# Designing a minibinder for a Bacillaceae DUF6946 family protein

Target, a DUF6946 family protein: MSQQKKEQLISIAVEGKVNEDFGKTICKRLGLEPSSGLRKRVQFLLKTLEIKRLSYTEISGLRYQLLHRAASAILLSQKFTSPNALMLIHSFSESDKGFVDYEKFVSLIGLRALKSRIIGPATINGNDLYFGWIRGDPKFLTY

Starting binder: MDRYEVELTAEEKAEAAEQARRVARELLGTDDPELVERMAARIAAVFEAAEQKRRMQGGARDVVMLVRIYLDEELRRRLREARRRRR

The predicted pose of the binder on its target:
């Protein structure tokens, strides 16, 4: 009965940026002597995304906000049995500030970043995760 | 005024609809206007809500939303078909 009536959903995480980057890298967030709770949180996020053993250098250069947001989209899909997740960057930056960080992040998941496009999916723990870098029109920032 | 909600202008709603159509075309892998509009109708509310939330937060800053949208069977089938084509 439930198998025949399963609904398929898209879980969408939206990260709206005006002209900020994605905040601290994992290295800066952890600092010199990170608490065990913060280390466990970073490891949990990496596990959620099935980012396997990468060098510390590769992980430490990633933006924490991107890691957290992408993992949130997957967790929402798992919570509600949604087979599809989308992590959407809605950028109002005319210079696409932060795109290099986004590119670095999705490449570790096996995807190639493209401006103004939806990329993916990457299959993560039975869910299909899509990403998008979508430009907003800056004129609407003053509305 | 509308209690605690910021009413979007017609121009803002049109922009949200256009953004939703762009996302829908990419996800579905088609320009079929009927399918694009059906998917976009479900996505446009996400862009509108994000804009309202940004305005309520004083503009400019990070807007974070986690939402679910329901897809009818035809849209789900088309999404699976588009996924195979990306292979």
């Amino acid at each position: 009965m439930s198998q025949q009536k399963k609904e398929q959903l898209i879980s969408i995480a939206v990260e709206g940026k005006v002209n900020e980057d994605f905040g601290k890298t994992i290295c800066k967030r952890l600092g010199l002597e990170p608490s065990s709770g913060l280390r466990k949180r970073v490891q949990f996020l990496l596990k959620t995304l099935e980012i396997k053993r990468l060098s510390y250098t590769e992980i430490s250069g990633l933006r924490y906000q991107l890691l957290h947001r992408a993992a949130s989209a997957i967790l929402l899909s798992q919570k509600f049995t949604s087979p599809n997740a989308l992590m959407l960057i809605h950028s109002f930056s005319e210079s696409d500030k932060g795109f290099v960080d986004y590119e670095k992040f999705v490449s570790l998941i096996g995807l190639r970043a493209l401006k103004s496009r939806i990329i993916g999916p990457a299959t993560i723990n039975g869910n299909d995760l899509y990403f998008g870098w979508i430009r907003g029109d800056p004129k609407f920032l003053t509305y | 005024m509308d209690r605690y909600e910021v009413e979007l202008t017609a121009e803002e709603k049109a922009e949200a609809a256009e953004q939703a159509r762009r996302v829908a075309r990419e996800l579905l892998g088609t320009d079929d206007p009927e399918l694009v509009e059906r998917m976009a109708a479900r996505i446009a509310a996400v862009f509108e809500a994000a804009e309202q939330k940004r305005r309520m937060q004083g503009g400019a800053r990070d807007v974070v939303m986690l939402v679910r949208i329901y897809l009818d069977e035809e849209l789900r089938r088309r999404l699976r078909e588009a996924r195979r084509r990306r292979r």

All structures and effects described here are computed predictions, plausible but untested by experiment.

## Trial 1

Q: What does L27->F do in the binder's first helix?

A: It ranks far lower than the starting design, which remains the template (the best design so far). Leucine rests against target Y130, while phenylalanine also reaches I10, L86 and I118. The ring may be too bulky for this hydrophobic patch.

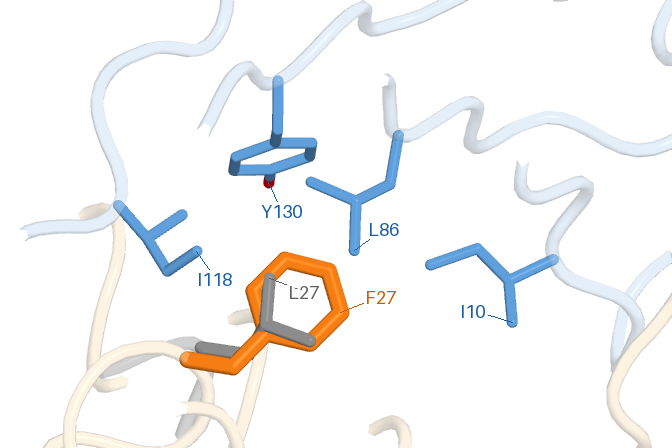
L27->F beside target I10, L86, I118 and Y130, with the old side chain gray, the new orange and target residues blue. Throughout, dashed lines are the polar contacts of just the one model drawn; a bond that most other predictions lack is treated as absent in the text.

## Trial 2

Q: What follows from R54->K in the binder's second helix?

A: It is predicted to weaken binding greatly. Arginine hydrogen-bonds to the target's F140 backbone and touches L141, whereas lysine meets only F92. Positive charge alone seems insufficient here.

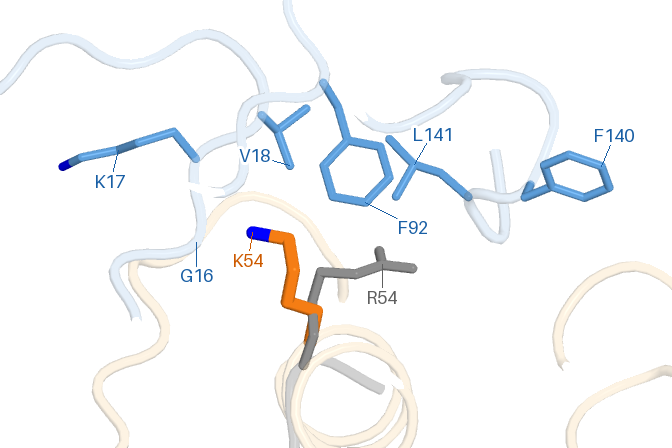
R54->K near target F92, F140 and L141.

## Trial 3

Q: How does the neighboring replacement R55->E fare?

A: It ranks lower. Arginine lies against target Y143, but the shorter, oppositely charged glutamate finds no lasting partner.

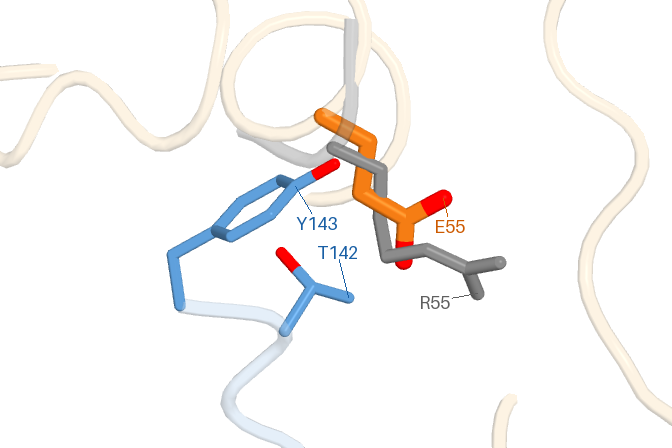
R55->E near target T142 and Y143.

## Trial 4

Q: What happens with R54->F in the binder?

A: This is a far poorer predicted binder. Phenylalanine's ring cannot supply arginine's hydrogen bond to target F140, but the complex is too uncertain to establish a cause.

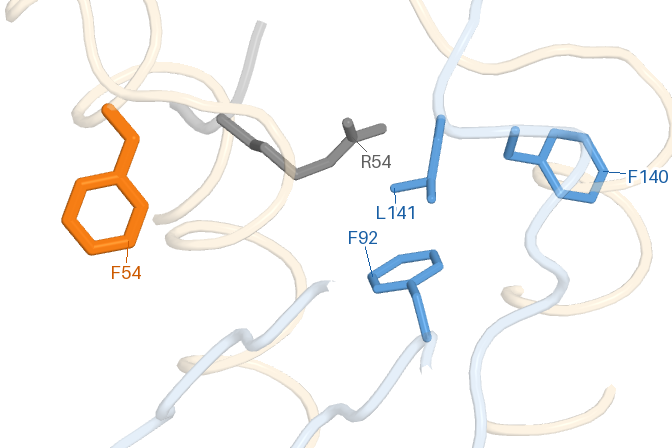
R54->F overlaid on the template's pose, near target F92, F140 and L141.

## Trial 5

Q: What does R83->W do in the binder's third helix?

A: It ranks far lower. Arginine forms a salt bridge with target D128 and a hydrogen bond with T123. Tryptophan keeps the contact with target P121 and adds I119, G120 and Y130, but this packing apparently cannot replace the polar links.

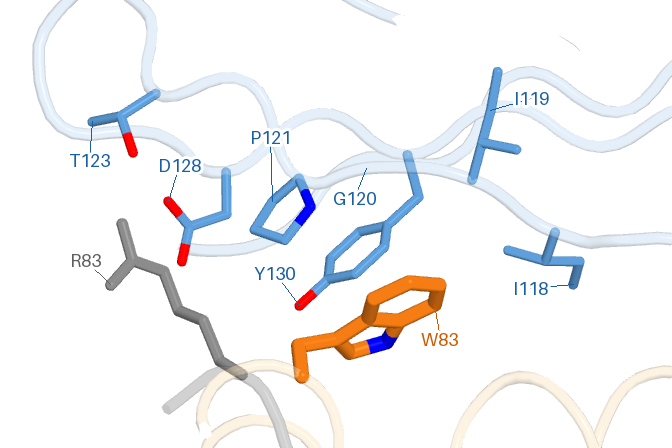
R83->W among target P121, T123, D128 and Y130.

## Trial 6

Q: What if L27->A accompanies R68->N in the binder's strand?

A: The pair is predicted to weaken binding greatly. In the template, L27 touches target Y130, and R68 lies across target L9, L76 and F80. Shorter side chains may forfeit that packing, but the variant cannot be placed reliably, and neither replacement can be singled out.

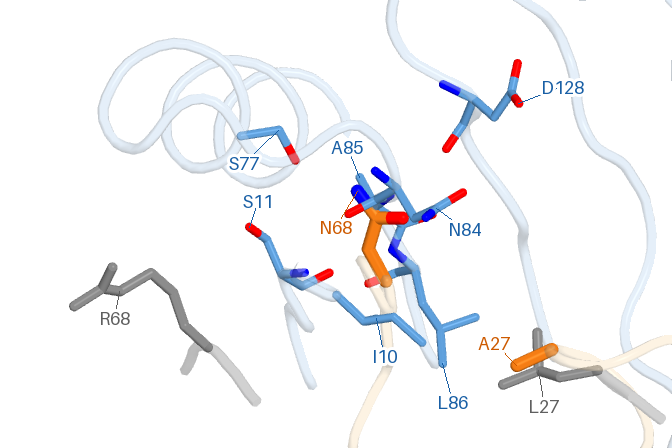
L27->A and R68->N overlaid on the template's pose, near target I10, S11 and L86.

## Trial 7

Q: How do E15->G and L79->F, in the binder's first and third helices, fare together?

A: They rank lower. Glycine gives up most of glutamate's contact with target F140, while phenylalanine keeps leucine's partner, target N84, and adds I10 and Y130. Binder L27 loses touch with Y130. Competition for that surface or a helix loosened by glycine could be responsible.

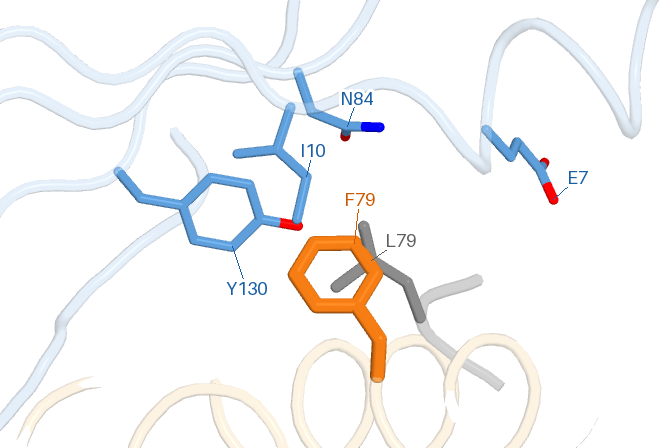
L79->F near target I10, N84 and Y130.

## Trial 8

Q: What comes of V63->Y at the start of the binder's strand?

A: It ranks about the same and is not kept. The backbone hydrogen bond to target G16 persists, and tyrosine adds packing there and a hydrogen bond to target H90, without evident benefit.

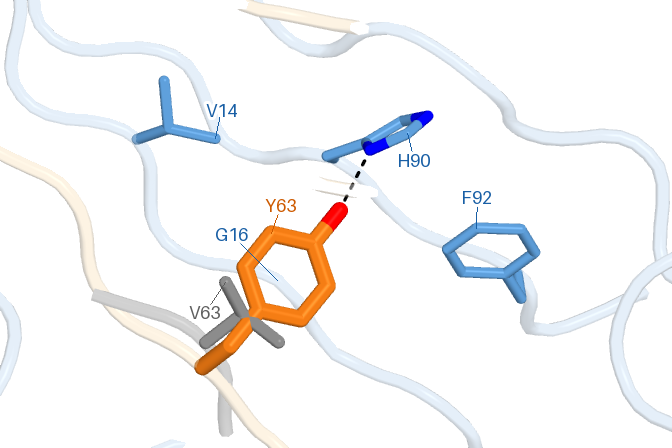
V63->Y near target G16 and H90.

## Trial 9

Q: What does E15->Y do in the binder's first helix?

A: It is predicted to strengthen binding, and this variant becomes the template. Glutamate touches only target F140. Tyrosine lies against H90, D137 and F140, hydrogen-bonding to H90 and the D137 backbone. A ring with a polar tip seems to suit this mixed surface. Binder R22 also gains contacts with target I134 and R135.

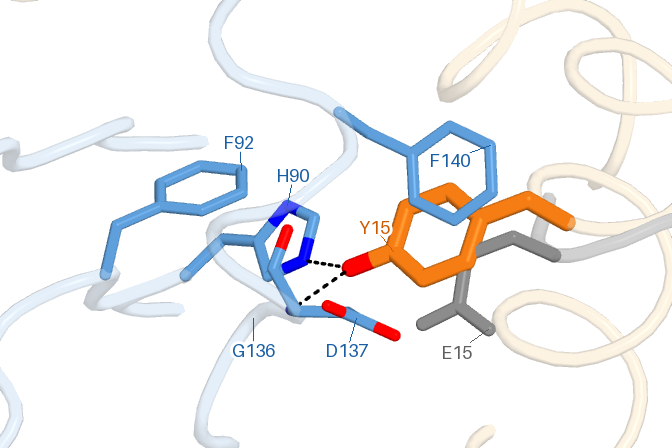
E15->Y among target H90, D137 and F140.

## Trial 10

Q: How does R55->A in the binder's second helix fare?

A: It gives a poorer predicted binder. In this template arginine only grazes target T142 and Y143, and alanine makes no persistent contact. So small a loss hardly explains the result.

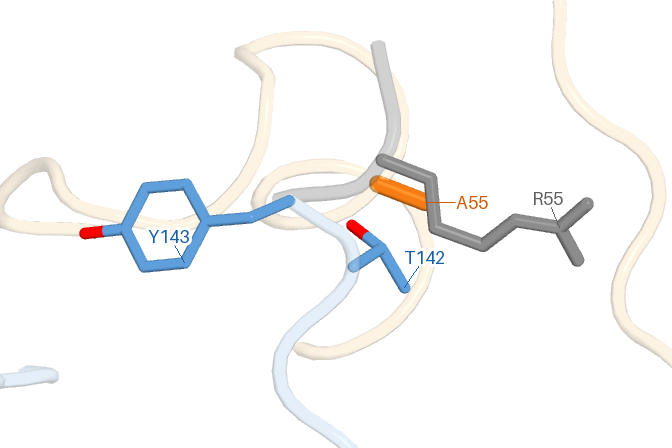
R55->A near target T142 and Y143.

## Trial 11

Q: What follows from R22->E in the binder's first helix?

A: It ranks lower. Arginine rests on target I134 and hydrogen-bonds to the R135 backbone, whereas glutamate merely brushes I134. Binder Y15 also loses its hold on target H90. The site may prefer a long hydrogen-bond donor.

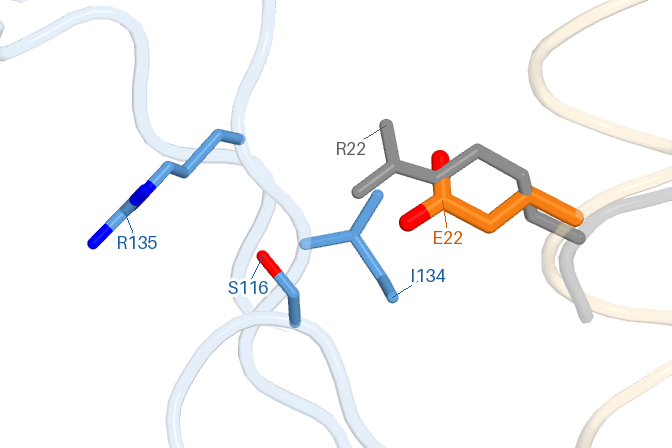
R22->E near target I134 and R135.

## Trial 12

Q: What happens with D62->V in a binder loop plus M65->V in the adjoining strand?

A: Together they are predicted to weaken binding. Aspartate forms a salt bridge with target K17, despite the acidic target residues E15 and E20 nearby, while valine only touches E20. Binder position 65 keeps its backbone bond to target V14. The lost salt bridge is a plausible cause, though neither replacement is tested alone.

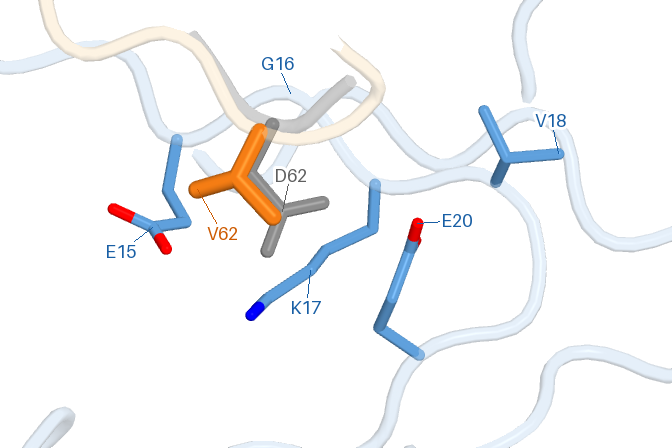
D62->V near target E15, K17 and E20.

## Trial 13

Q: What does A50->E do in the binder's second helix?

A: It gives a better predicted binder, which becomes the template. Alanine has no regular partner, but glutamate reaches target H90 and hydrogen-bonds to it. Binder Q19 also gains bonds to target H90 and the R135 backbone, suggesting a fuller polar network around the histidine.

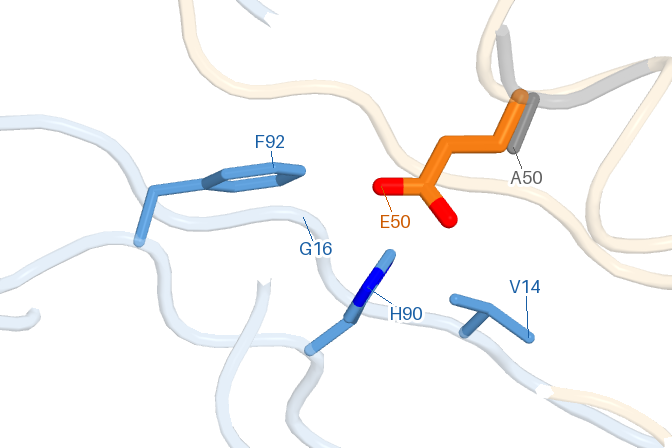
A50->E near target H90 and F92.

## Trial 14

Q: How does V63->I in the binder's strand fare?

A: Predicted binding is essentially unchanged, and the template stays. Valine pairs through its backbone with target G16, which isoleucine only skims. The contacts do not show why this costs so little.

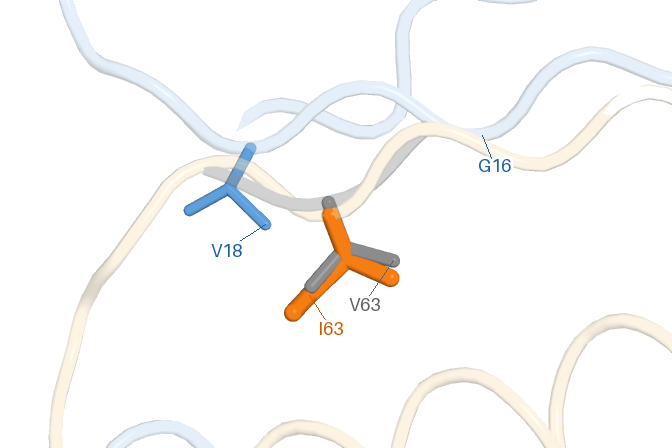
V63->I near target G16 and V18.

## Trial 15

Q: What comes of V64->S with R68->Q, both in the binder's strand?

A: The pair ranks higher and joins the template. Serine trades valine's packing against target R69 for a hydrogen bond to target E15. Glutamine keeps arginine's contacts with target L76 and F80, adds L9, and hydrogen-bonds to S11 and S82. Both seem well matched to polar neighbors, but their contributions cannot be separated.

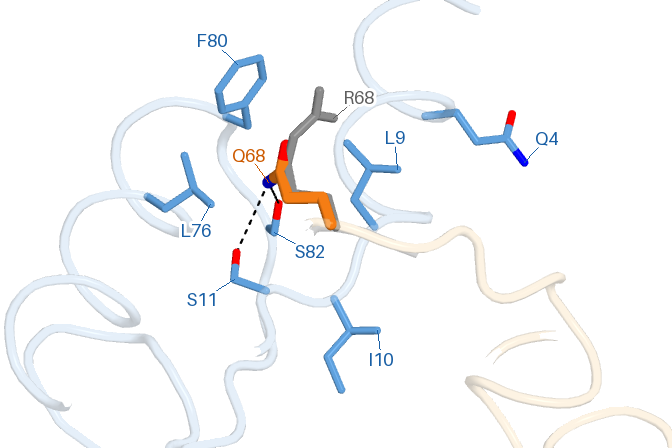
R68->Q among target L9, S11, L76, F80 and S82.

## Trial 16

Q: What does Y70->E do at the end of the binder's strand?

A: It ranks about level with the template and is not adopted. Tyrosine touches target Q8, while glutamate touches L9, suggesting a tolerant position.

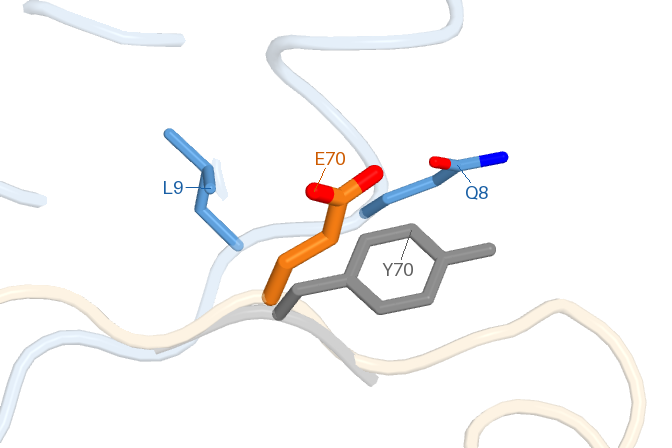
Y70->E near target Q8 and L9.

## The resulting design

The best design carries E15->Y, A50->E, V64->S and R68->Q. It is a far better predicted binder than the start, with a confidently modelled interface.

Final binder: MDRYEVELTAEEKAYAAEQARRVARELLGTDDPELVERMAARIAAVFEAEEQKRRMQGGARDVSMLVQIYLDEELRRRLREARRRRR

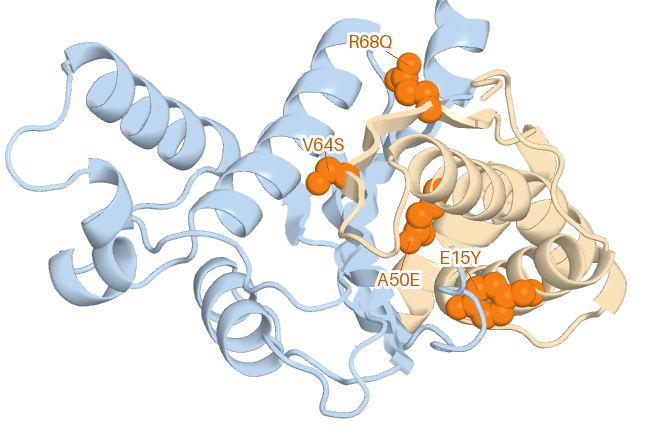
The whole final complex, with the target pale blue, the binder pale orange and side chains that differ from the start as orange spheres.

## What this target wants

The predictions favor a binder whose residues 63 to 71 pair, backbone to backbone, with the target stretch from Q8 to G16. Hydrophobic L66 and I69 pack along this binder strand, and the neutral polar S64 and Q68 are favored as a pair.

From the binder's helices, the predictions favor hydrogen-bonding partners for target H90: an aromatic tyrosine at 15 and a glutamate at 50. They also favor keeping a medium-sized leucine at 27 and long, positively charged arginines at 22, 55 and especially 54 and 83.

Replacements to avoid in the binder, on these predictions, are phenylalanine at 27 or 54, lysine at 54, tryptophan at 83, glutamate at 22 or 55, and alanine at 55. Less certainly, binder D62 is worth keeping opposite target K17. Extra packing alone is a poor guide, particularly when it costs a salt bridge.